A lysine on an exposed strand is the most distinctive residue of this site, a long, positively charged side chain among largely nonpolar neighbors. It belongs to the target, a DUF6894 family protein from an unclassified Bradyrhizobium, possibly just one domain of it.

Target sequence: MILGHSFSMPHYHFELANGHRIPDPRGLHCKDNDDAIAKAHQIAHAMAFEVGETPRCLVVVDDEGNDLCKVPIAPAP

Starting antibody Fv: VH: EVQLVESGGGLVQPGGSLRLSCAASGFTFKKYEMSWVRQAPGKGPEWVANIDVSGTVIHYVDSVKGRFTISRDNAKNSLYLQMNSLRAEDTAVYYCARDNLSTLQFDYWGQGTLVTVSS VL: DIQMTQSPSSLSASVGDRVTVTCRASEFVYEVLNWYQQKPGKAPKVLIYAASSLQSGVPSRFSGSGSGTDFTLTISSLQPEDFATYYCQQDLFYPSTFGQGTKLEIK

The two are predicted to dock like this:
Amino acid sequence: MILGHSFSMPHYHFELANGHRIPDPRGLHCKDNDDAIAKAHQIAHAMAFEVGETPRCLVVVDDEGNDLCKVPIAPAP
Amino acid sequence: EVQLVESGGGLVQPGGSLRLSCAASGFTFKKYEMSWVRQAPGKGPEWVANIDVSGTVIHYVDSVKGRFTISRDNAKNSLYLQMNSLRAEDTAVYYCARDNLSTLQFDYWGQGTLVTVSS
Amino acid sequence: DIQMTQSPSSLSASVGDRVTVTCRASEFVYEVLNWYQQKPGKAPKVLIYAASSLQSGVPSRFSGSGSGTDFTLTISSLQPEDFATYYCQQDLFYPSTFGQGTKLEIK
């Protein structure tokens, strides 16, 4: 009998880097790294409406805890 | 005025060690991530290492993992690079650079310090 | 690692010319692409960030364009002080990577 492997999308976390690393305990299931990075850009654009004085970016973290990329938090053009 | 001043470069034999320092002034050092970037003669820059504001989130380029250690002392406004087991390919000018997390660029660079690894 | 390939490796141009330099990323890097100018014996200096945003204090004759994998730096009217080597850099992915450079010579 083969133990079933459920089909699930990888789980990513989108952590704010603003002098501290703010965890994203809920995270988001994404198809792959490319999908996660695209979603991170959408999240970052939405966050750009907040007034902030501290330099900050959004970090995409994979299920293994690796930092994949940094995404700028800037107003959409 | 933002200033970054590197020191500690020199001539060293393969297998040797050097410790680089970067003195920062003109900005709130503890609020910025910092990087070391090196440039071998006749080549483009190569990012080496990055350290977050707390000194706990650290990244290295693969070629230096296990040999180099980035650290910072926020009370002294200083960034460090301990380089062990040096190789000829580590020969470069080493720059201290400030990471701008808002724009994702190195917006200020020091003058650099030359490291030469030669027999 | 993301490879950044610049073209041409070198070029010569006259004062007043319009000059373009290209940069190609081996993977999609969105707009997280910077351009640096480096003169002999000096550290690189950022000209353009986020593919097209001009760094404060940089002359308006410099401009950047592109998205994804193909990027261009343009100098609209070349000046004698623009003799330098130009580098592109992606800072989206770890590790951040630079192009090999384009050396611009002024005739």

Every structure and outcome here is computed, and none has been checked by experiment. Numbering runs sequentially along each chain. Antibody residues are marked heavy-chain or light-chain, and the residues they contact are the target's.

At the start, light-chain CDR3 lies along the target from Asp67 to that lysine, Lys70, which forms a salt bridge with light-chain Asp91. Heavy-chain CDR3 covers Cys57 and Pro72, while light-chain Tyr30 rests against a target helix. Each variant is built on the best design so far, the incumbent.

## Variant 1: two arginines and a glycine

With heavy-chain Tyr32→Arg and light-chain Tyr30→Arg and Asp91→Gly, the antibody is expected to bind less tightly. No reliable pose emerges. Light-chain Tyr30 had covered Ile37 and His41, and light-chain Asp91 had paired with Lys70, whereas heavy-chain Tyr32 had no steady contact. Giving up both an aromatic ring and a charge partner may be the cost.

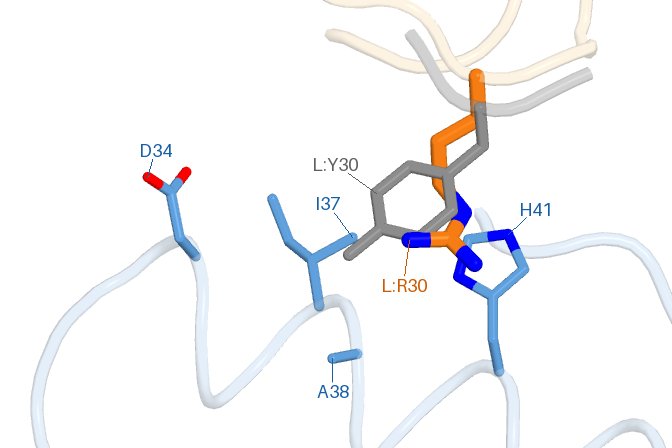
Light-chain Tyr30→Arg near target Ile37 and His41, with the old side chain gray, the new one orange and target residues blue. In every panel, a dashed line is a polar contact in that particular model; a bond that most other predictions lack is treated as absent in the text.

## Variant 2: heavy-chain 57

The heavy-chain Val57→Ala variant is predicted to bind less strongly than the incumbent. Valine only grazes Arg21 and Asp67, yet with alanine the complex cannot be placed with confidence. Such faint contacts hardly explain this; the branched side chain may help shape CDR2.

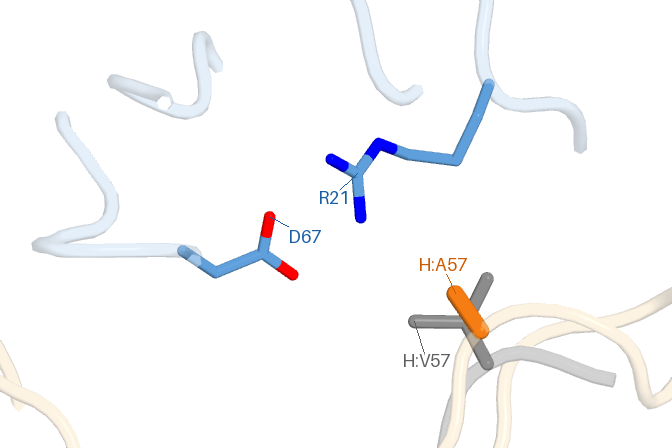
Heavy-chain Val57→Ala beside target Arg21 and Asp67.

## Variant 3: heavy-chain 99

If the antibody undergoes heavy-chain Asp99→Glu, the modelled complex forms about as readily. Aspartate has no steady contact, while glutamate, one carbon longer, reaches Lys70 in a salt bridge. Perhaps that adds little because the lysine already has a partner. The starting design stays.

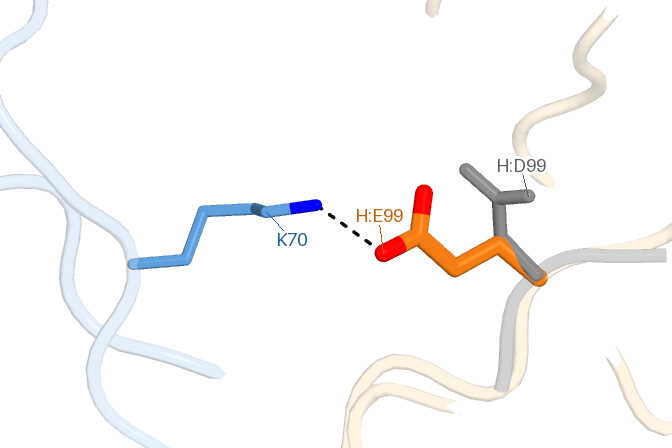
Heavy-chain Asp99→Glu with target Lys70.

## Variant 4: both CDR3 loops

With heavy-chain Asp99→Glu and Ser102→Lys and light-chain Phe93→Tyr, binding is expected to be tighter. The glutamate again pairs with Lys70. The lysine leans on Pro55, which serine only brushed and heavy-chain Leu101 now leaves. The tyrosine keeps phenylalanine's contact with Ile37 but loses Cys69.

Since the glutamate alone made no clear difference, the gain probably involves one or both of its companions. All three substitutions carry forward.

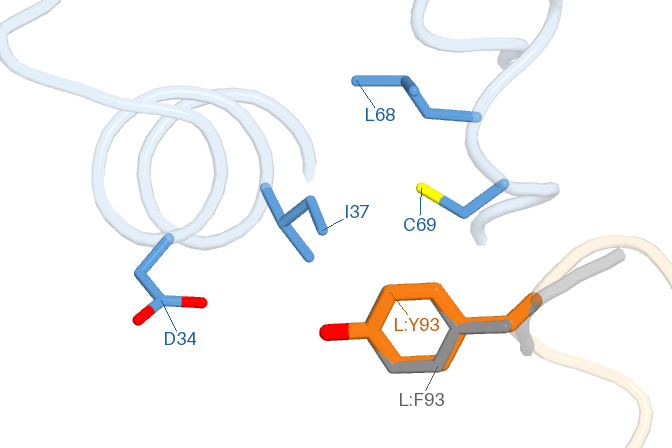
Light-chain Phe93→Tyr among target Asp34, Ile37, Leu68 and Cys69.

## Variant 5: heavy-chain 53

The heavy-chain Val53→Pro variant is predicted to bind more strongly than the incumbent and replaces it. Valine touched Gly19 and His20; proline keeps only Gly19, while heavy-chain Leu101 regains Pro55. Proline restricts the backbone, so it may hold CDR2 in a shape that suits this target loop.

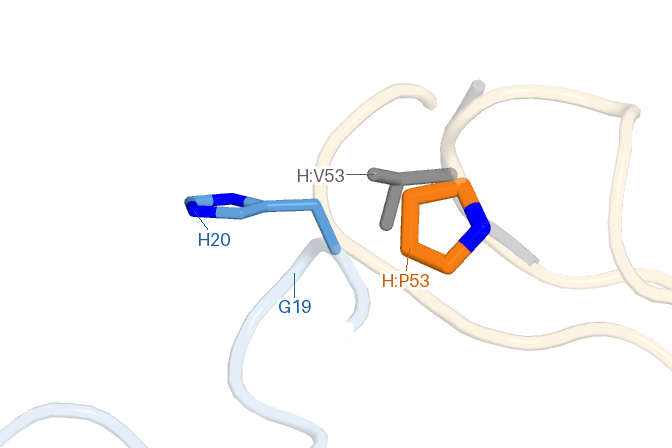
Heavy-chain Val53→Pro at target Gly19 and His20.

## Variant 6: alanine, arginine and phenylalanine

If the antibody undergoes heavy-chain Pro53→Ala and Lys102→Arg and light-chain Tyr30→Phe, the modelled complex forms far less readily. Alanine adds a backbone hydrogen bond to Gly19, arginine reaches Ala74 as well as Pro55, and phenylalanine retains Ile37 and His41. Light-chain Tyr93 loses a contact with Leu68. These changes poorly explain so large a drop, though losing proline's rigidity could contribute.

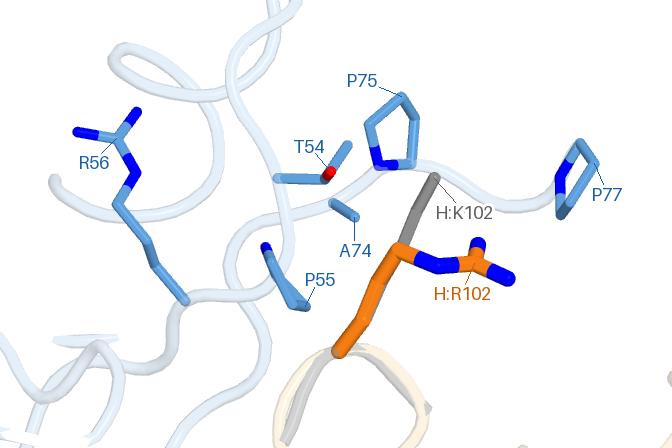
Heavy-chain Lys102→Arg near target Pro55, Arg56 and Ala74.

## Variant 7: three light-chain positions

With light-chain Tyr30→Phe, Leu92→Arg and Tyr94→Trp, the antibody is expected to bind much less tightly. Phenylalanine keeps its helix contacts, arginine adds a hydrogen bond to His41, and tryptophan reaches Val59. However, the backbone hydrogen bond from light-chain 94 to Leu68 disappears, and light-chain Tyr93 shifts from Ile37 and Leu68 to Cys69. The larger side chains may disturb the loop's fit along the strand.

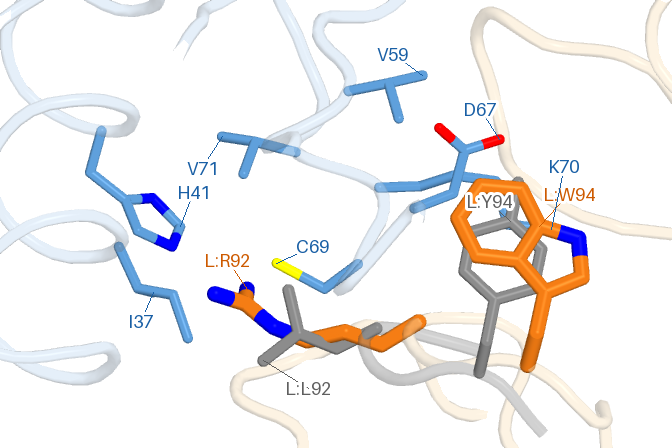
Light-chain Tyr94→Trp and Leu92→Arg with target His41, Val59, Cys69 and Lys70.

## Variant 8: heavy-chain 104

The heavy-chain Leu104→Pro variant is predicted to bind less strongly than the incumbent. Proline keeps Lys70 and Pro72 but loses Cys57 and Val71. Light-chain Leu92 picks up His41 and Val71, yet heavy-chain Leu101 leaves Ala17, Pro55 and Arg56, suggesting that the proline distorts CDR3.

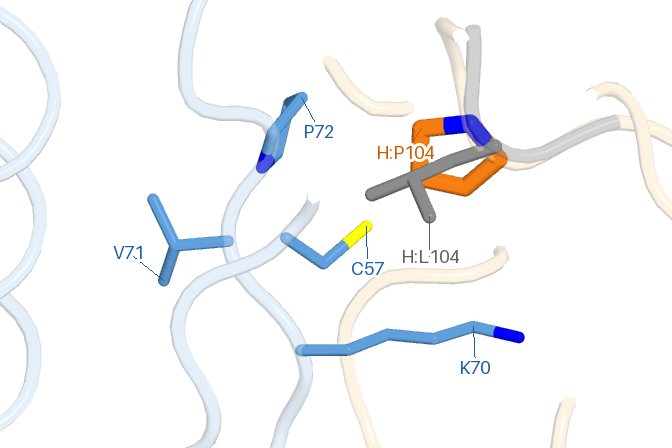
Heavy-chain Leu104→Pro among target Cys57, Lys70, Val71 and Pro72.

## Variant 9: heavy-chain 104 again

If the antibody undergoes heavy-chain Leu104→Met, the modelled complex forms about as readily, and leucine stays. Methionine also gives up Cys57 and Val71, so those losses alone are unlikely to explain proline's result. Here heavy-chain Leu101 loses only Ala17, and light-chain Leu92 gains Val71. A flexible nonpolar side chain apparently preserves the loop's fit.

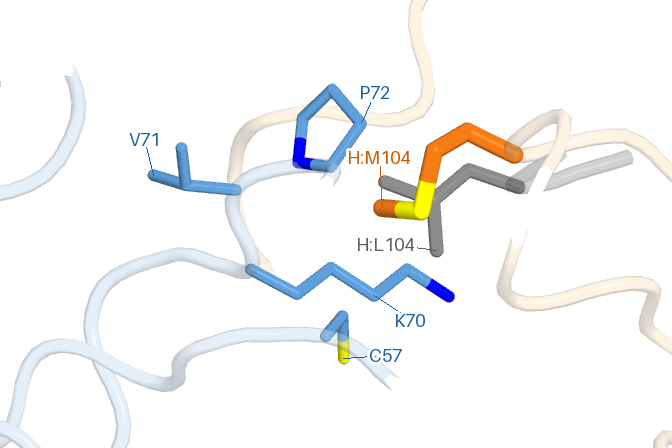
Heavy-chain Leu104→Met among target Cys57, Lys70, Val71 and Pro72.

## Variant 10: an arginine and two phenylalanines

With heavy-chain Lys31→Arg and light-chain Tyr30→Phe and Asp91→Phe, binding is expected to be less tight. The arginine only skims Gly19 and Thr54, and light-chain Phe30 keeps Ile37 and His41. Light-chain Phe91 lies against Lys70 without the aspartate's salt bridge. Heavy-chain Glu33 now pairs with that lysine, apparently without compensating, and heavy-chain Leu101 loses Pro55. Light-chain Tyr30→Phe is never tried alone, so the hydroxyl's role remains uncertain.

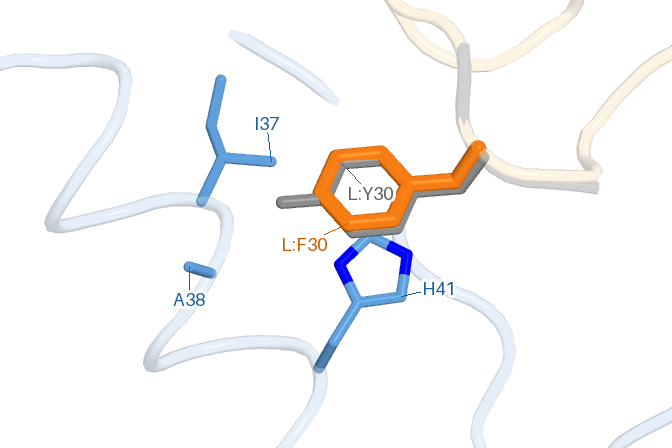
Light-chain Tyr30→Phe against target Ile37, Ala38 and His41.

## Variant 11: arginine, glutamate and threonine

The variant with heavy-chain Ser54→Arg and light-chain Tyr30→Glu and Tyr94→Thr is predicted to bind far less strongly than the incumbent. It has no dependable pose. The serine scarcely met Gly19, but the tyrosines covered Ile37 and His41 on the helix and the stretch from Asp67 to Lys70. Smaller polar residues probably cannot replace those broad rings.

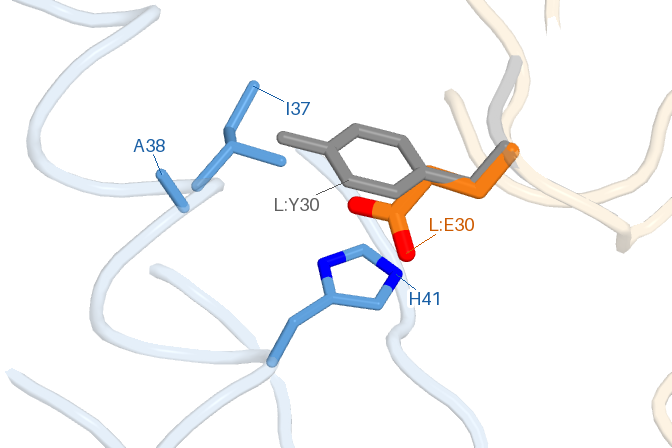
Light-chain Tyr30→Glu, overlaid on the incumbent's pose, near target Ile37, Ala38 and His41.

## Variant 12: two threonines and a serine

If the antibody undergoes heavy-chain Leu101→Thr and Lys102→Thr and light-chain Tyr94→Ser, the modelled complex forms far less readily. Its arrangement is uncertain. The leucine had met Ala17, Pro55 and Arg56, the lysine Pro55, and the tyrosine the Lys70 strand. Shortening them all likely strips packing from both CDR3 loops.

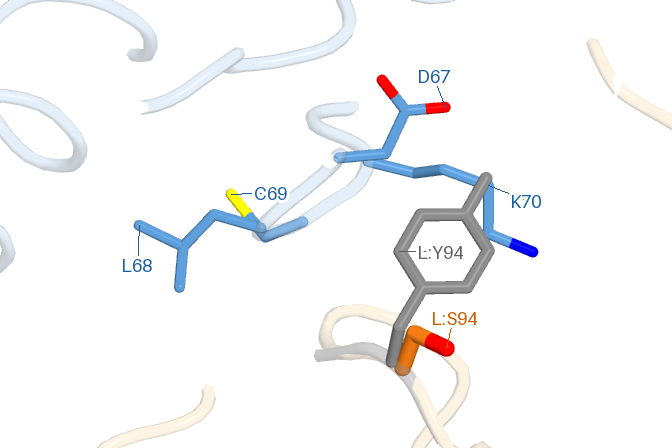
Light-chain Tyr94→Ser, overlaid on the incumbent's pose, beside target Asp67 through Lys70.

## Variant 13: rearranging charges

With heavy-chain Glu99→Asn and Leu104→Asp and light-chain Tyr93→Arg, the antibody is expected to bind less tightly. Asparagine loses the salt bridge to Lys70, although heavy-chain Asp104 and Glu33 both form one. The arginine keeps Ile37 and pairs with Asp34, but light-chain Glu27 also comes near that like charge.

Meanwhile, heavy-chain 104 loses Cys57, Val71 and Pro72, and heavy-chain Leu101 and Lys102 leave Pro55. New charge pairs seem a poor exchange for this nonpolar contact.

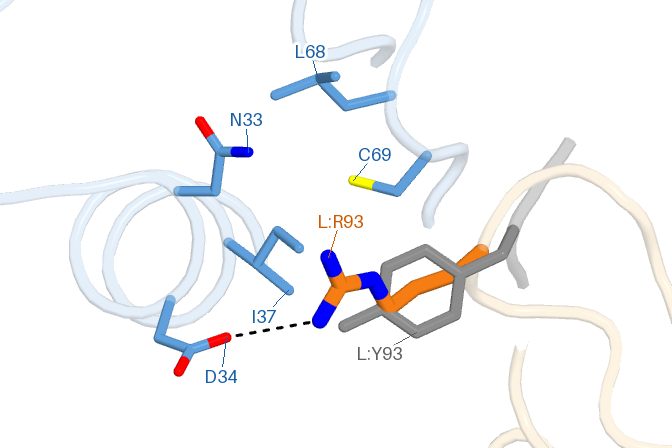
Light-chain Tyr93→Arg near target Asp34, Ile37 and Leu68.

## Variant 14: tyrosine, isoleucine and tryptophan

The variant with heavy-chain Asp52→Tyr and light-chain Leu92→Ile and Tyr93→Trp is predicted to bind far less strongly than the incumbent. No convincing pose is found. The aspartate had only brushed His20, while the leucine met Cys69 and hydrogen-bonded to Lys70's backbone, and light-chain Tyr93 touched Ile37 and Leu68. Extra bulk or altered branching may crowd these sites.

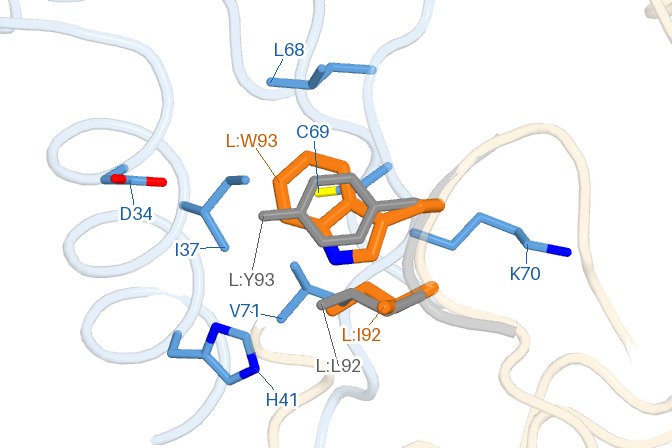
Light-chain Tyr93→Trp and Leu92→Ile, overlaid on the incumbent's pose, near target Ile37, Leu68, Cys69 and Lys70.

## Variant 15: aspartate, valine and threonine

If the antibody undergoes heavy-chain Glu33→Asp and Ser54→Val and light-chain Ser96→Thr, the modelled complex forms more readily, and all three are kept. Where serine grazed Gly19, valine settles against His20, offering the ring a nonpolar surface. The other two positions have no steady target contact before or after. The valine is thus a plausible contributor, though indirect effects of its companions cannot be excluded.

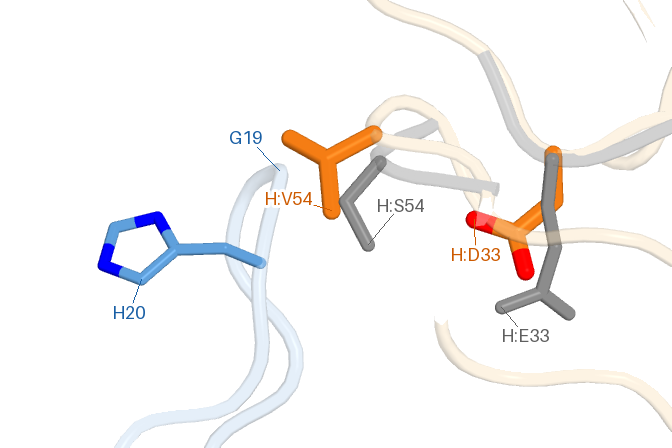
Heavy-chain Ser54→Val and Glu33→Asp with target Gly19 and His20.

## The resulting antibody

Variant 15 is the best design overall, with a confidently modelled interface and much stronger predicted binding than the start. It carries heavy-chain Glu33→Asp, Val53→Pro, Ser54→Val, Asp99→Glu and Ser102→Lys, and light-chain Phe93→Tyr and Ser96→Thr.

Final sequence: VH: EVQLVESGGGLVQPGGSLRLSCAASGFTFKKYDMSWVRQAPGKGPEWVANIDPVGTVIHYVDSVKGRFTISRDNAKNSLYLQMNSLRAEDTAVYYCARENLKTLQFDYWGQGTLVTVSS VL: DIQMTQSPSSLSASVGDRVTVTCRASEFVYEVLNWYQQKPGKAPKVLIYAASSLQSGVPSRFSGSGSGTDFTLTISSLQPEDFATYYCQQDLYYPTTFGQGTKLEIK

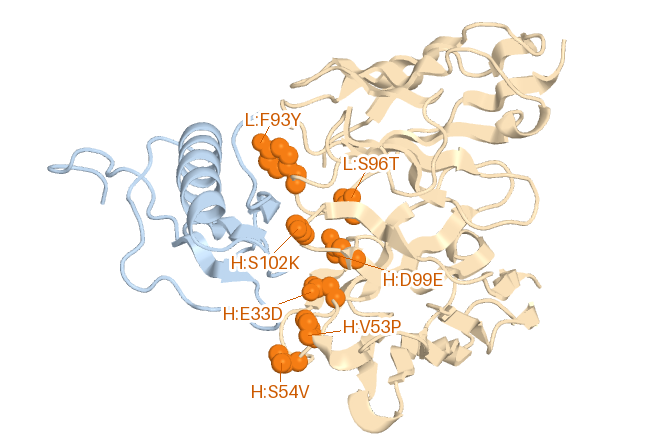
The whole final complex, with the target pale blue, the antibody pale orange and side chains that differ from the start as orange spheres.

## What this target wants

The predictions favor acidic partners for target Lys70, at light-chain 91 and heavy-chain 99, surrounded by close packing. Light-chain Leu92 and Tyr94 follow the target strand with backbone hydrogen bonds, heavy-chain His59 hydrogen-bonds to Asp67, and tyrosines at light-chain 30 and 93 cover Ile37.

Across target Pro55, Cys57 and Pro72, the favored design has leucines at heavy-chain 101 and 104, with methionine tolerated at the latter and heavy-chain Lys102 alongside. The target loop from Gly19 to Arg21 suits compact nonpolar residues: heavy-chain Pro53, Val54 and Val57.

The clearest substitutions to avoid are heavy-chain Val57→Ala and Leu104→Pro, each unfavorable alone. Combined variants also argue, less directly, against shrinking the contacting tyrosines, crowding light-chain CDR3, removing light-chain Asp91, or trading nonpolar packing for extra salt bridges.